# Mutating a two-helix minibinder against an Arthrobacter STAS/SEC14 protein

The binder covers a patch of helix and neighboring loops where hydrophobic and polar side chains lie close together. This surface belongs to a STAS/SEC14 domain-containing protein from Arthrobacter, and the sequence shown may be just one of its domains.

Target: MDGQPQVTDVEAFTAGMRGSILWVKWSSSATVSEDMAVALIERADQICPNLCPPMLVELNGMVSLARGALHYFATGLNIAALALVGPSAVDRTLSQYFRQVHEPPFPTRHFEDHDEARAWLTNHPHSA

Starting binder, 80 residues: MKKKKKKLLKKIKEELEDVIESLFFEAAKLLRIKELLSDNYPELAKEIEKILKVIVIIFKFILDILAEISKEIKKEEEEE

Folding the sequences together gives this model.
């Protein structure tokens, strides 16, 4: 990289619609700071400005979370439901901590399997 | 007196939340180590997974304590 490498919030995660689901994938080893939480919330609003879609998040080894980031997600995401997809019991515990401590206004559930997550999300249409 | 008790409970809650955040940082490091080991040292990766399971139990204990503290805070707010 001979010039100015650009490491931006786009490289920390990708986000887009896959069918009716807002699909988010954090990059490997990303740290979810308050700035990154704000960036994701803003990107979600840009993708779905008048909808309250179900959201699927692939954790993909992202486990480094600032406490303020979870607060921003709980208060700033305009979504119908949140599925957290990750392979570990730590990922499941993150989901429980988020629900219990930050009390998001949307249902939140952990899955190991993308297909189960998608099936669960189809019961939470983007309506509001 | 009641205000002092509620302030103490909120401070304890914040301290426990800090502990849990620190445990998430350490669990993240262990998950990365487990992943690095998985292809060439699967038996060592299994040992790391055992450690992660213990950390999950610790998470659950702290979450139970946080739930009780939150109930006590709400009880104090209703009595005001």
């Amino acid at each position: 990289m001979d010039g100015q490498p650009q490491v931006t919030d786009v490289e920390a995660f990708t986000a887009g619609m896959r069918g009716s689901i807002l699909w988010v994938k954090w990059s490997s080893s990303a740290t979810v700071s308050e700035d990154m939480a704000v960036a994701l919330i803003e990107r979600a609003d840009q993708i779905c400005p008048n909808l309250c879609p179900p959201m699927l998040v692939e954790l993909n080894g992202m486990v480094s979370l600032a406490r303020g980031a979870l607060h921003y997600f709980a208060t700033g995401l305009n979504i119908a439901a949140l599925a957290l997809v990750g392979p570990s019991a730590v990922d499941r515990t993150l989901s429980q901590y988020f629900r219990q401590v930050h009390e998001p206004p949307f249902p939140t559930r952990h899955f190991e399997d993308h297909d189960e997550a998608r099936a669960w999300l189809t019961n939470h249409p983007h309506s509001a | 007196m009641k205000k002092k008790k509620k302030k103490l409970l909120k401070k304890i809650k914040e301290e426990l939340e800090d502990v849990i955040e620190s445990l998430f940082f350490e669990a993240a490091k262990l998950l990365r180590i487990k992943e690095l080991l998985s292809d060439n040292y699967p038996e060592l990766a299994k040992e790391i997974e055992k450690i992660l399971k213990v950390i999950v139990i610790i998470f659950k204990f702290i979450l139970d304590i946080l739930a009780e503290i939150s109930k006590e805070i709400k009880k104090e707010e209703e009595e005001e």

Every structure and binding effect described here is predicted rather than measured. Each variant is compared with the parent sequence, the best design up to that point, and all mutations are in the binder.

## Ala27 to Leu and Leu63 to Met

What happens when Ala27 in helix 1 becomes Leu and Leu63 in helix 2 becomes Met?

The variant is less likely to bind, by the model. In the parent, Ala27 rests against the target's Val90, while Leu63 lies along its Gln96, Tyr97 and Gln100. The variant has no dependable pose. Leucine may crowd Val90, but the two effects cannot be separated.

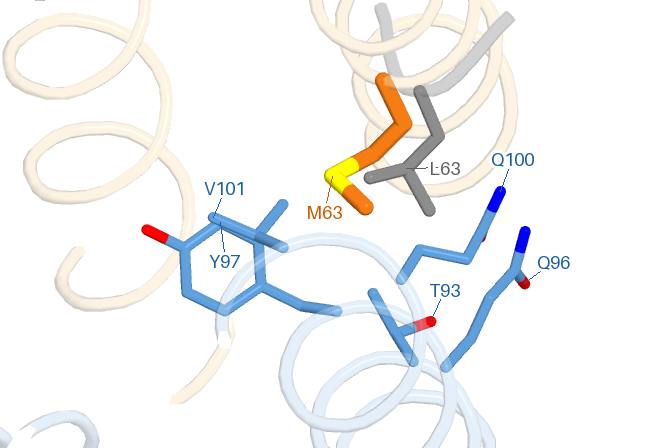
Leu63 to Met near the target's Gln96, Tyr97 and Gln100, with the old side chain gray, the new one orange and target residues blue. Throughout, dashed lines are the polar contacts of just the one model drawn; the text counts only contacts that most of the models share.

## Asp18 to Tyr and Ala28 to Ser

How does helix 1 take a tyrosine at 18 and a serine at 28?

The variant scores level with the parent. Asp18's salt bridge to the target's Arg67 gives way to packing by Tyr18, and Ser28 meets the target's Val63 as alanine does. An aromatic ring against arginine may compensate for the lost charge pair.

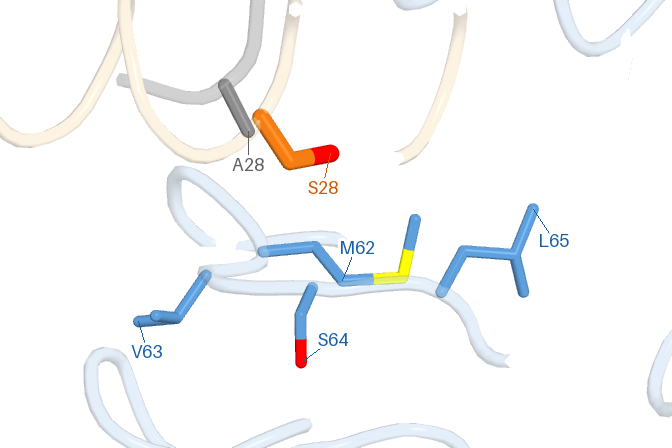
Ala28 to Ser beside target residues Met62 to Leu65.

## Val19 to Ile, Glu21 to Lys and Leu63 to Ile

What comes of Ile19 and Lys21 in helix 1, with Ile63 in helix 2?

The result is a predicted loss, with no reliable placement of the binder. Val19 has no lasting target contact in the parent, but Glu21 packs against the target's Arg67 and hydrogen-bonds to its backbone. Lysine would bring like charges together, a plausible cause, though Leu63's contacts are also at stake.

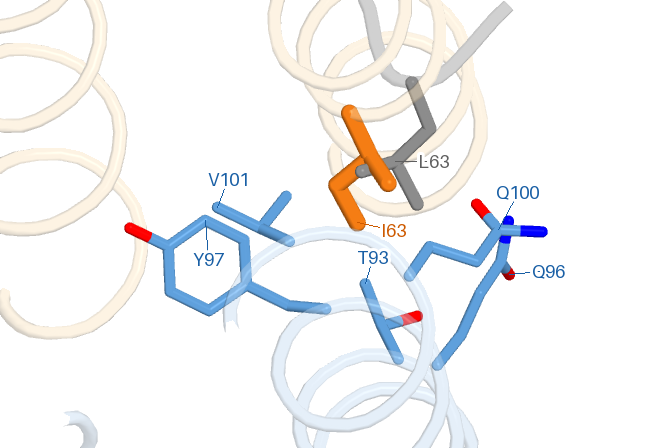
Leu63 to Ile near the target's Gln96, Tyr97 and Gln100.

## Arg32 to His

Does histidine in place of Arg32, in helix 1, make a difference?

The predicted binding is essentially unchanged. Arg32 only grazes the target's Ser29 and Gly61, and His32 makes no persistent contact, so the arginine seems to contribute little.

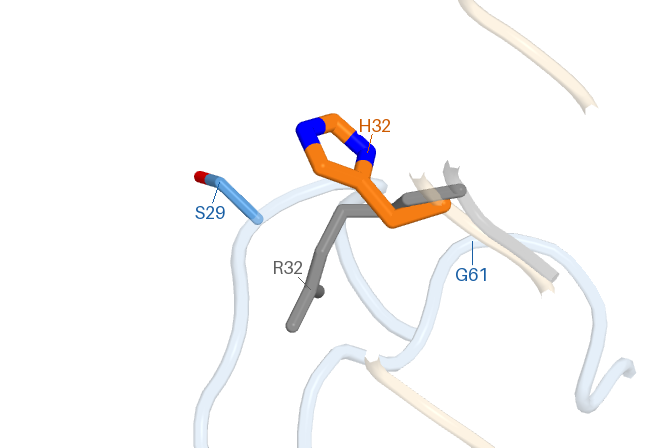
Arg32 to His with the target's Ser29 and Gly61.

## Leu52 to Met

How does methionine compare with leucine at position 52 of helix 2?

The two score about alike. Either side chain just brushes the target's Val90. The binder's Leu31 stops packing against that valine, at no evident cost.

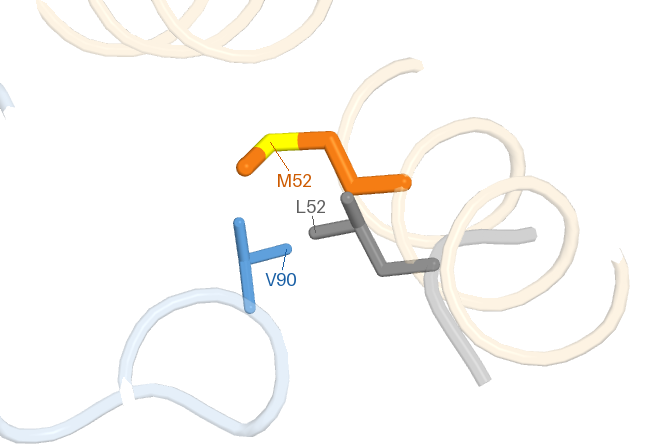
Leu52 to Met near the target's Val90.

## Ile20 to Lys

What does lysine do in place of Ile20 in helix 1?

It brings a large predicted loss. Ile20 packs against the ring of the target's Tyr97, and with lysine the model cannot settle on a pose. This spot probably needs a hydrophobic side chain, since a charge is costly to shield from water.

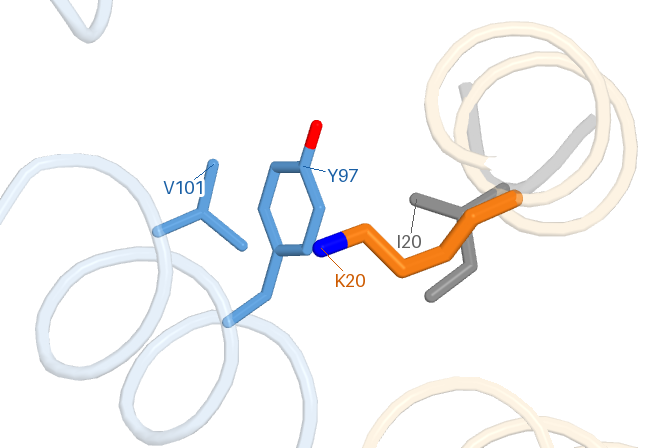
Ile20 to Lys, overlaid on the parent's pose, with the target's Tyr97 and Val101.

## Ile20 to Gln, Val56 to Met and Ala67 to Gly

How does Gln20 in helix 1 fare alongside Met56 and Gly67 in helix 2?

The variant scores below the parent, and its pose is uncertain. In the parent, Ile20 meets the target's Tyr97, Val56 fits against its Ala89 and Val90, and Ala67 skims its Gln100. Polar glutamine could repeat the difficulty with lysine, but methionine adds length and glycine tends to weaken helices.

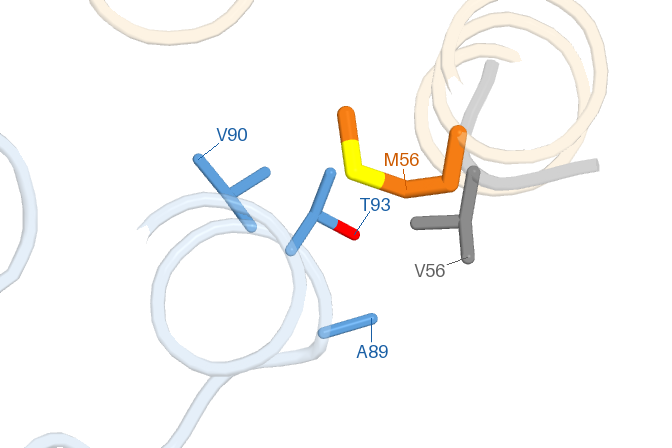
Val56 to Met beside the target's Ala89, Val90 and Thr93.

## Glu17 to Trp and Ala28 to Val

What follows from placing Trp17 and Val28 in helix 1?

The pair is predicted to destabilize the complex. The parent's Glu17 lies against the target's Val101, and Ala28 against its Val63. Both replacements are bulkier and might keep the helix from seating, but without a trustworthy pose this is conjecture.

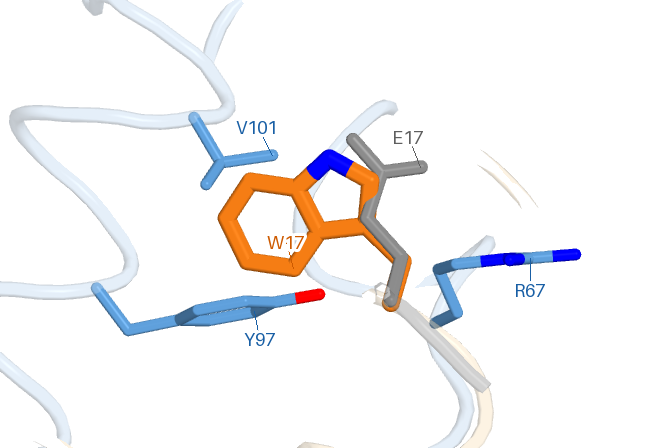
Glu17 to Trp, overlaid on the parent's pose, with the target's Arg67, Tyr97 and Val101.

## Leu31 to Val, Arg32 to Asn and Leu63 to Asn

What is the effect of Val31 and Asn32 in helix 1, plus Asn63 in helix 2?

By the model, binding becomes less likely, and no clear pose emerges. The parent's Leu31 touches the target's Val90, and Arg32 is peripheral. Short, polar Asn63 may be a poor substitute for leucine along the target's Gln96, Tyr97 and Gln100, although it is not tested alone.

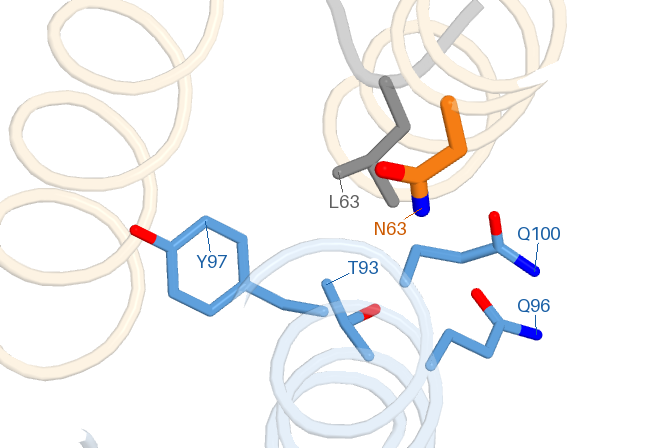
Leu63 to Asn near the target's Thr93, Gln96, Tyr97 and Gln100.

## Leu31 to Thr and Arg32 to His

How does helix 1 respond to Thr31 paired with His32?

There is no appreciable predicted change. Thr31 gives up leucine's contact with the target's Val90, and His32 again has no steady partner. In this parent, that leucine contact appears dispensable.

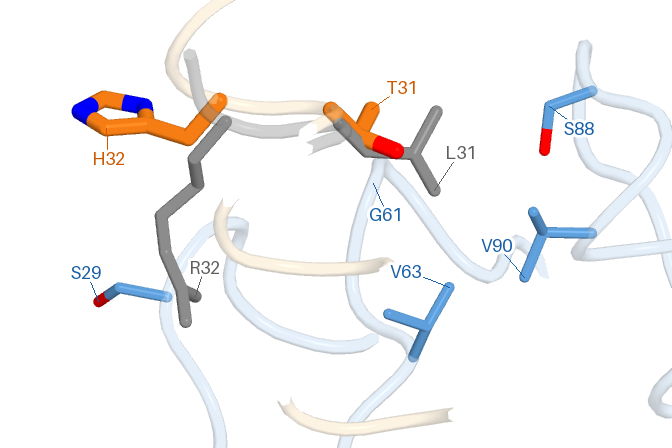
Leu31 to Thr and Arg32 to His with the target's Ser29, Gly61, Val63, Ser88 and Val90.

## Glu14 to Asn, Glu21 to Gln and Leu63 to Ile

What do Asn14 and Gln21 in helix 1 do together with Ile63 in helix 2?

They give a predicted gain, and this variant becomes the parent sequence. Asn14, like glutamate, only skims the target's Arg67. Gln21 leaves Arg67 to pack against the target's Leu65 and Ala66. Ile63 keeps leucine's packing partners but loses the backbone hydrogen bond to the target's Gln100.

Elsewhere, the binder's Glu17 gains hydrogen bonds to the target's Tyr97 and His102, and its Leu66 meets the target's Val101. These suggest a better-seated binder, though no single mutation can take the credit. Ile63 is evidently acceptable here, which casts more suspicion on Lys21 in the earlier combination.

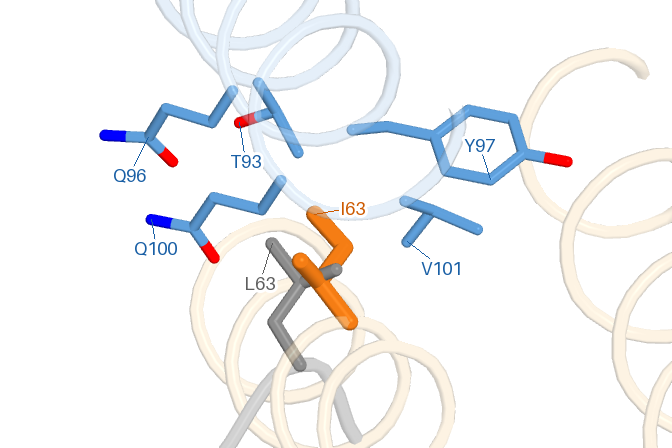
Leu63 to Ile with the target's Thr93, Gln96, Tyr97, Gln100 and Val101.

## Phe25 to Tyr and Ser70 to Asn

What happens with Tyr25 in helix 1 and Asn70 in helix 2?

The modelled interface improves, and both mutations are carried forward. Phe25 packs against the target's Val63 and Ser64, whereas Tyr25 only brushes Ser64. Ser70 hardly reaches the target's Val101, but the longer Asn70 hydrogen-bonds to its backbone. The binder's Gln21 also gains a hydrogen bond to the target's Tyr97. The new polar contacts may outweigh the reduced packing.

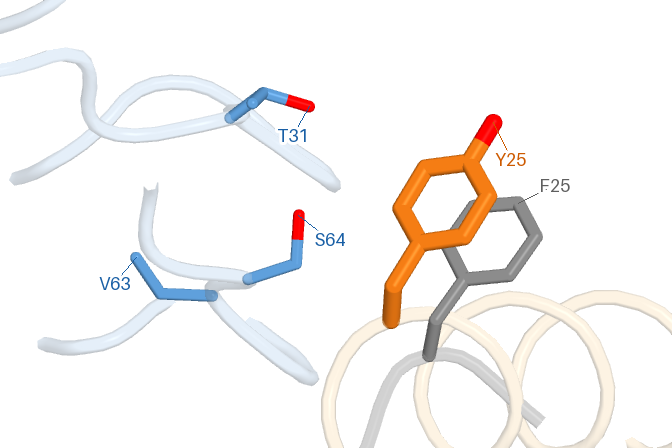
Phe25 to Tyr near the target's Thr31, Val63 and Ser64.

## Phe59 to Glu and Leu66 to His

How does helix 2 fare with Glu59 and His66?

It scores far below the parent. Glu59 still meets the target's Thr93, while His66 keeps leucine's contact with the target's Val101 but loses Tyr97. The binder's Glu17 loses its hydrogen bonds to Tyr97 and His102, and its Phe24 leaves Val90. Polar groups in this hydrophobic face seem to unsettle helix 1 too.

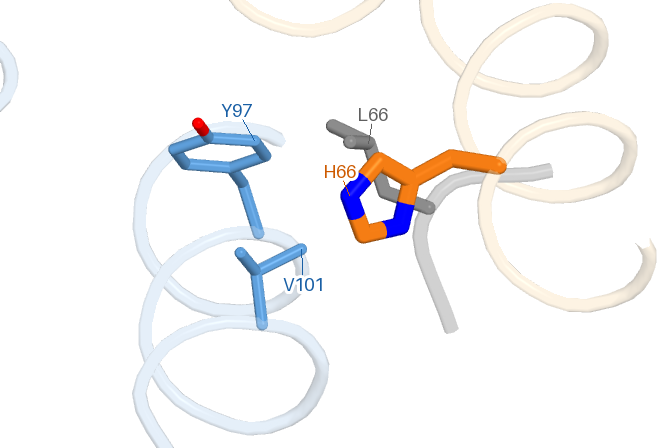
Leu66 to His beside the target's Tyr97 and Val101.

## Phe59 to Met

What does methionine alone do at position 59 of helix 2?

It is predicted to stabilize the complex and joins the parent sequence. Both side chains pack against the target's Thr93, so the contacts do not explain the gain. Flexible methionine may fit better than a rigid ring while remaining hydrophobic.

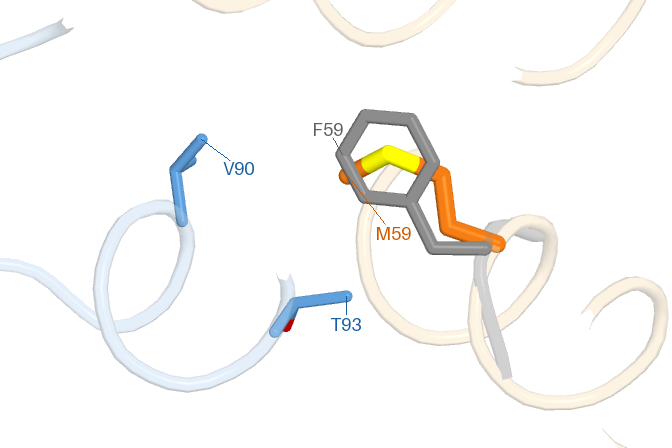
Phe59 to Met beside the target's Val90 and Thr93.

## Phe24 to Trp, Leu31 to Met and Ala67 to Ser

What results from Trp24 and Met31 in helix 1, with Ser67 in helix 2?

The modelled interface deteriorates. Phe24 spans the target's Val90, Thr93, Leu94 and Tyr97, whereas Trp24 loses Val90 and hydrogen-bonds to Thr93. Leu31 now reaches the target's Met62, Ser88 and Val90, of which Met31 keeps only Val90. Position 67 stays marginal. New contacts elsewhere, including a hydrogen bond from the binder's Asp64 to the target's Gln100, apparently cannot offset the lost packing.

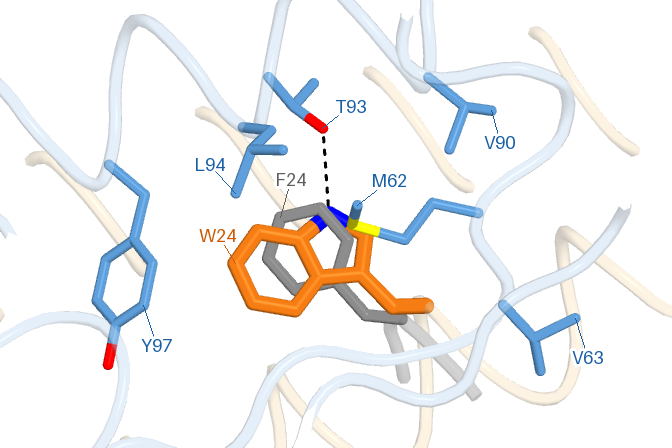
Phe24 to Trp among the target's Val90, Thr93, Leu94 and Tyr97.

## Glu26 to Ile and Leu31 to Asn

How do Ile26 and Asn31 affect helix 1?

The model rates this variant less likely to bind. Neither residue at 26 holds a target contact, while Asn31 trades leucine's packing for a glancing touch on the target's Ser88. Since Thr31 is tolerated earlier, leucine may matter more in this parent, where it reaches further. An effect of Ile26 remains possible.

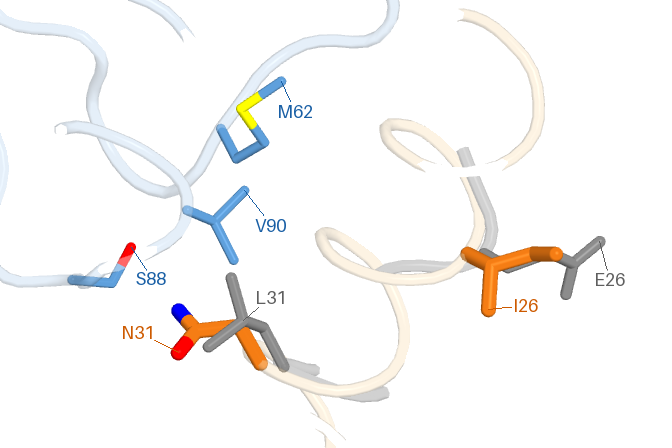
Leu31 to Asn and Glu26 to Ile with the target's Met62, Ser88 and Val90.

## Ile20 to Leu, Glu35 to His and Glu78 to Ala

What do Leu20 and His35 in helix 1 bring, along with Ala78 in helix 2?

The variant scores on a par with the parent. Leu20 packs against the target's Tyr97 as isoleucine does, and positions 35 and 78 have no regular target contact before or after. Unlike lysine and glutamine, leucine preserves the hydrophobic character that position 20 seems to need.

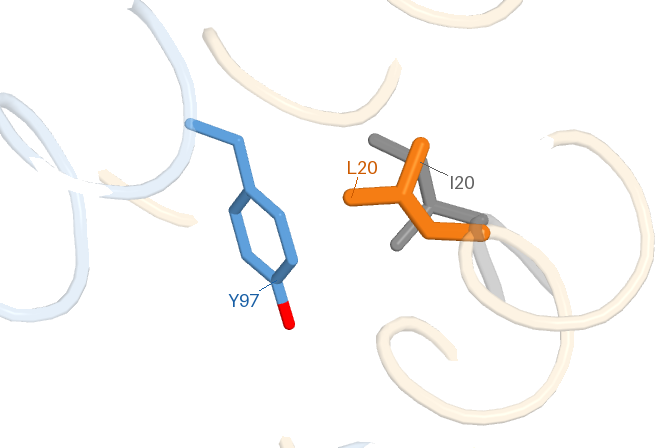
Ile20 to Leu beside the target's Tyr97.

## Phe24 to Trp and Leu31 to Tyr

How does helix 1 perform with Trp24 and Tyr31?

The predicted loss is large. Trp24 keeps the target's Leu94 and Tyr97 and picks up Leu65, but leaves Val90 and Thr93. Tyr31 shifts to the target's Pro87 and Ser88, leaving Met62 and Val90. The larger rings probably fit poorly around Val90.

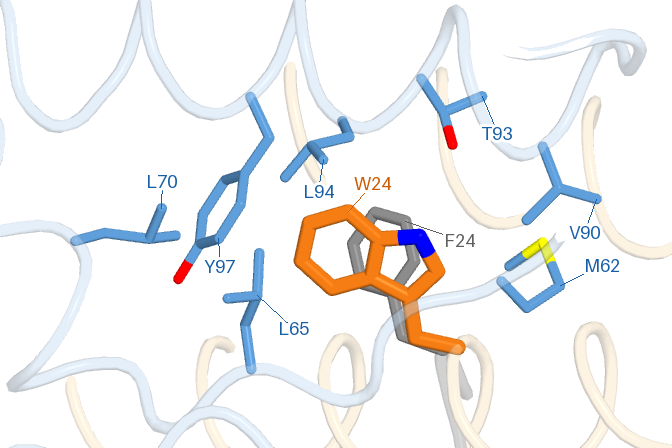
Phe24 to Trp with the target's Leu65, Val90, Thr93, Leu94 and Tyr97.

## Phe24 to Leu and Tyr25 to Leu

What happens when positions 24 and 25 of helix 1 both become leucine?

The variant scores below the parent. Of phenylalanine's target partners, Leu24 retains only Leu94. Leu25 packs against the target's Val63, where tyrosine only brushes Ser64, and the binder's Glu17 gains packing against the target's Tyr97. These additions seem insufficient to replace the ring's broad reach.

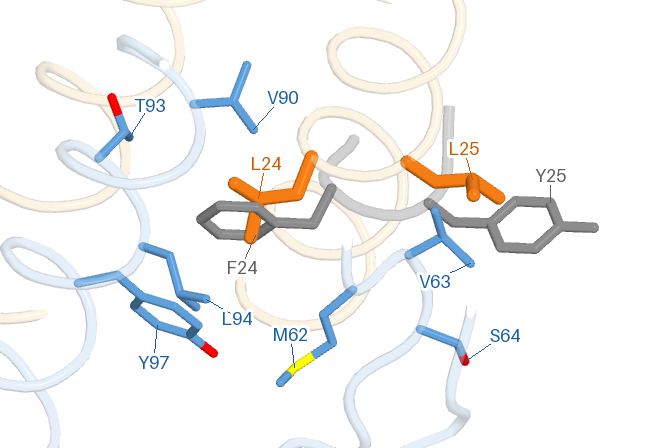
Phe24 to Leu and Tyr25 to Leu with the target's Val63, Ser64, Val90, Leu94 and Tyr97.

## The resulting design

The best design combines Glu14 to Asn, Glu21 to Gln, Phe25 to Tyr, Phe59 to Met, Leu63 to Ile and Ser70 to Asn. It scores far above the start and has a confidently predicted interface.

Final binder: MKKKKKKLLKKIKNELEDVIQSLFYEAAKLLRIKELLSDNYPELAKEIEKILKVIVIIMKFIIDILAEINKEIKKEEEEE

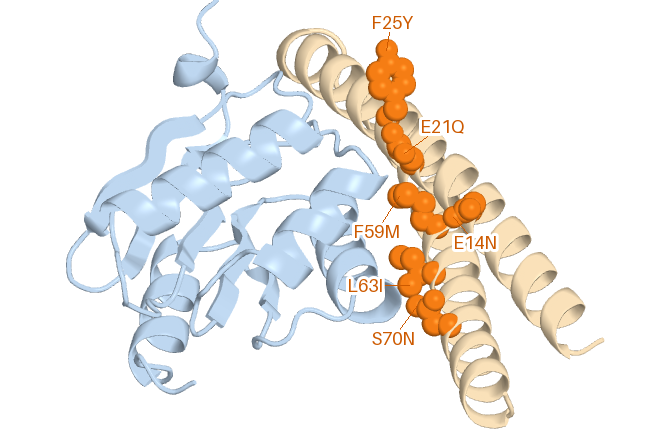
The final complex, with the target pale blue, the binder pale orange and side chains that differ from the start as orange spheres.

## What this target wants from a binder

The predictions favor a well-fitted hydrophobic face over the target's Val90, Thr93, Leu94 and Tyr97. Binder Phe24 spans this patch, and every variant with tryptophan or leucine there scores lower, though always alongside other mutations. Position 20 suits isoleucine or leucine against Tyr97, and position 59 prefers methionine to phenylalanine against Thr93. The binder's Ala27, Leu31 and Val56 surround Val90, while Ile63 and Leu66 extend the packing toward the target's Gln100 and Val101.

Polar partners line the rim in the final model. Binder Asn14 and Asp18 engage the target's Arg67, neutral Gln21 rests against its Ala66, and Glu17 hydrogen-bonds to its Tyr97 and His102. Binder Asn70 bonds to the backbone of the target's Val101, and Lys74 forms a salt bridge with its Glu103. Binder positions 32, 35, 52 and 78 appear permissive.

The clearest thing to avoid is lysine at binder position 20. Evidence from combined mutations also argues against polar residues at 59, 63 and 66, a positive charge at 21, and extra bulk around the target's Val90.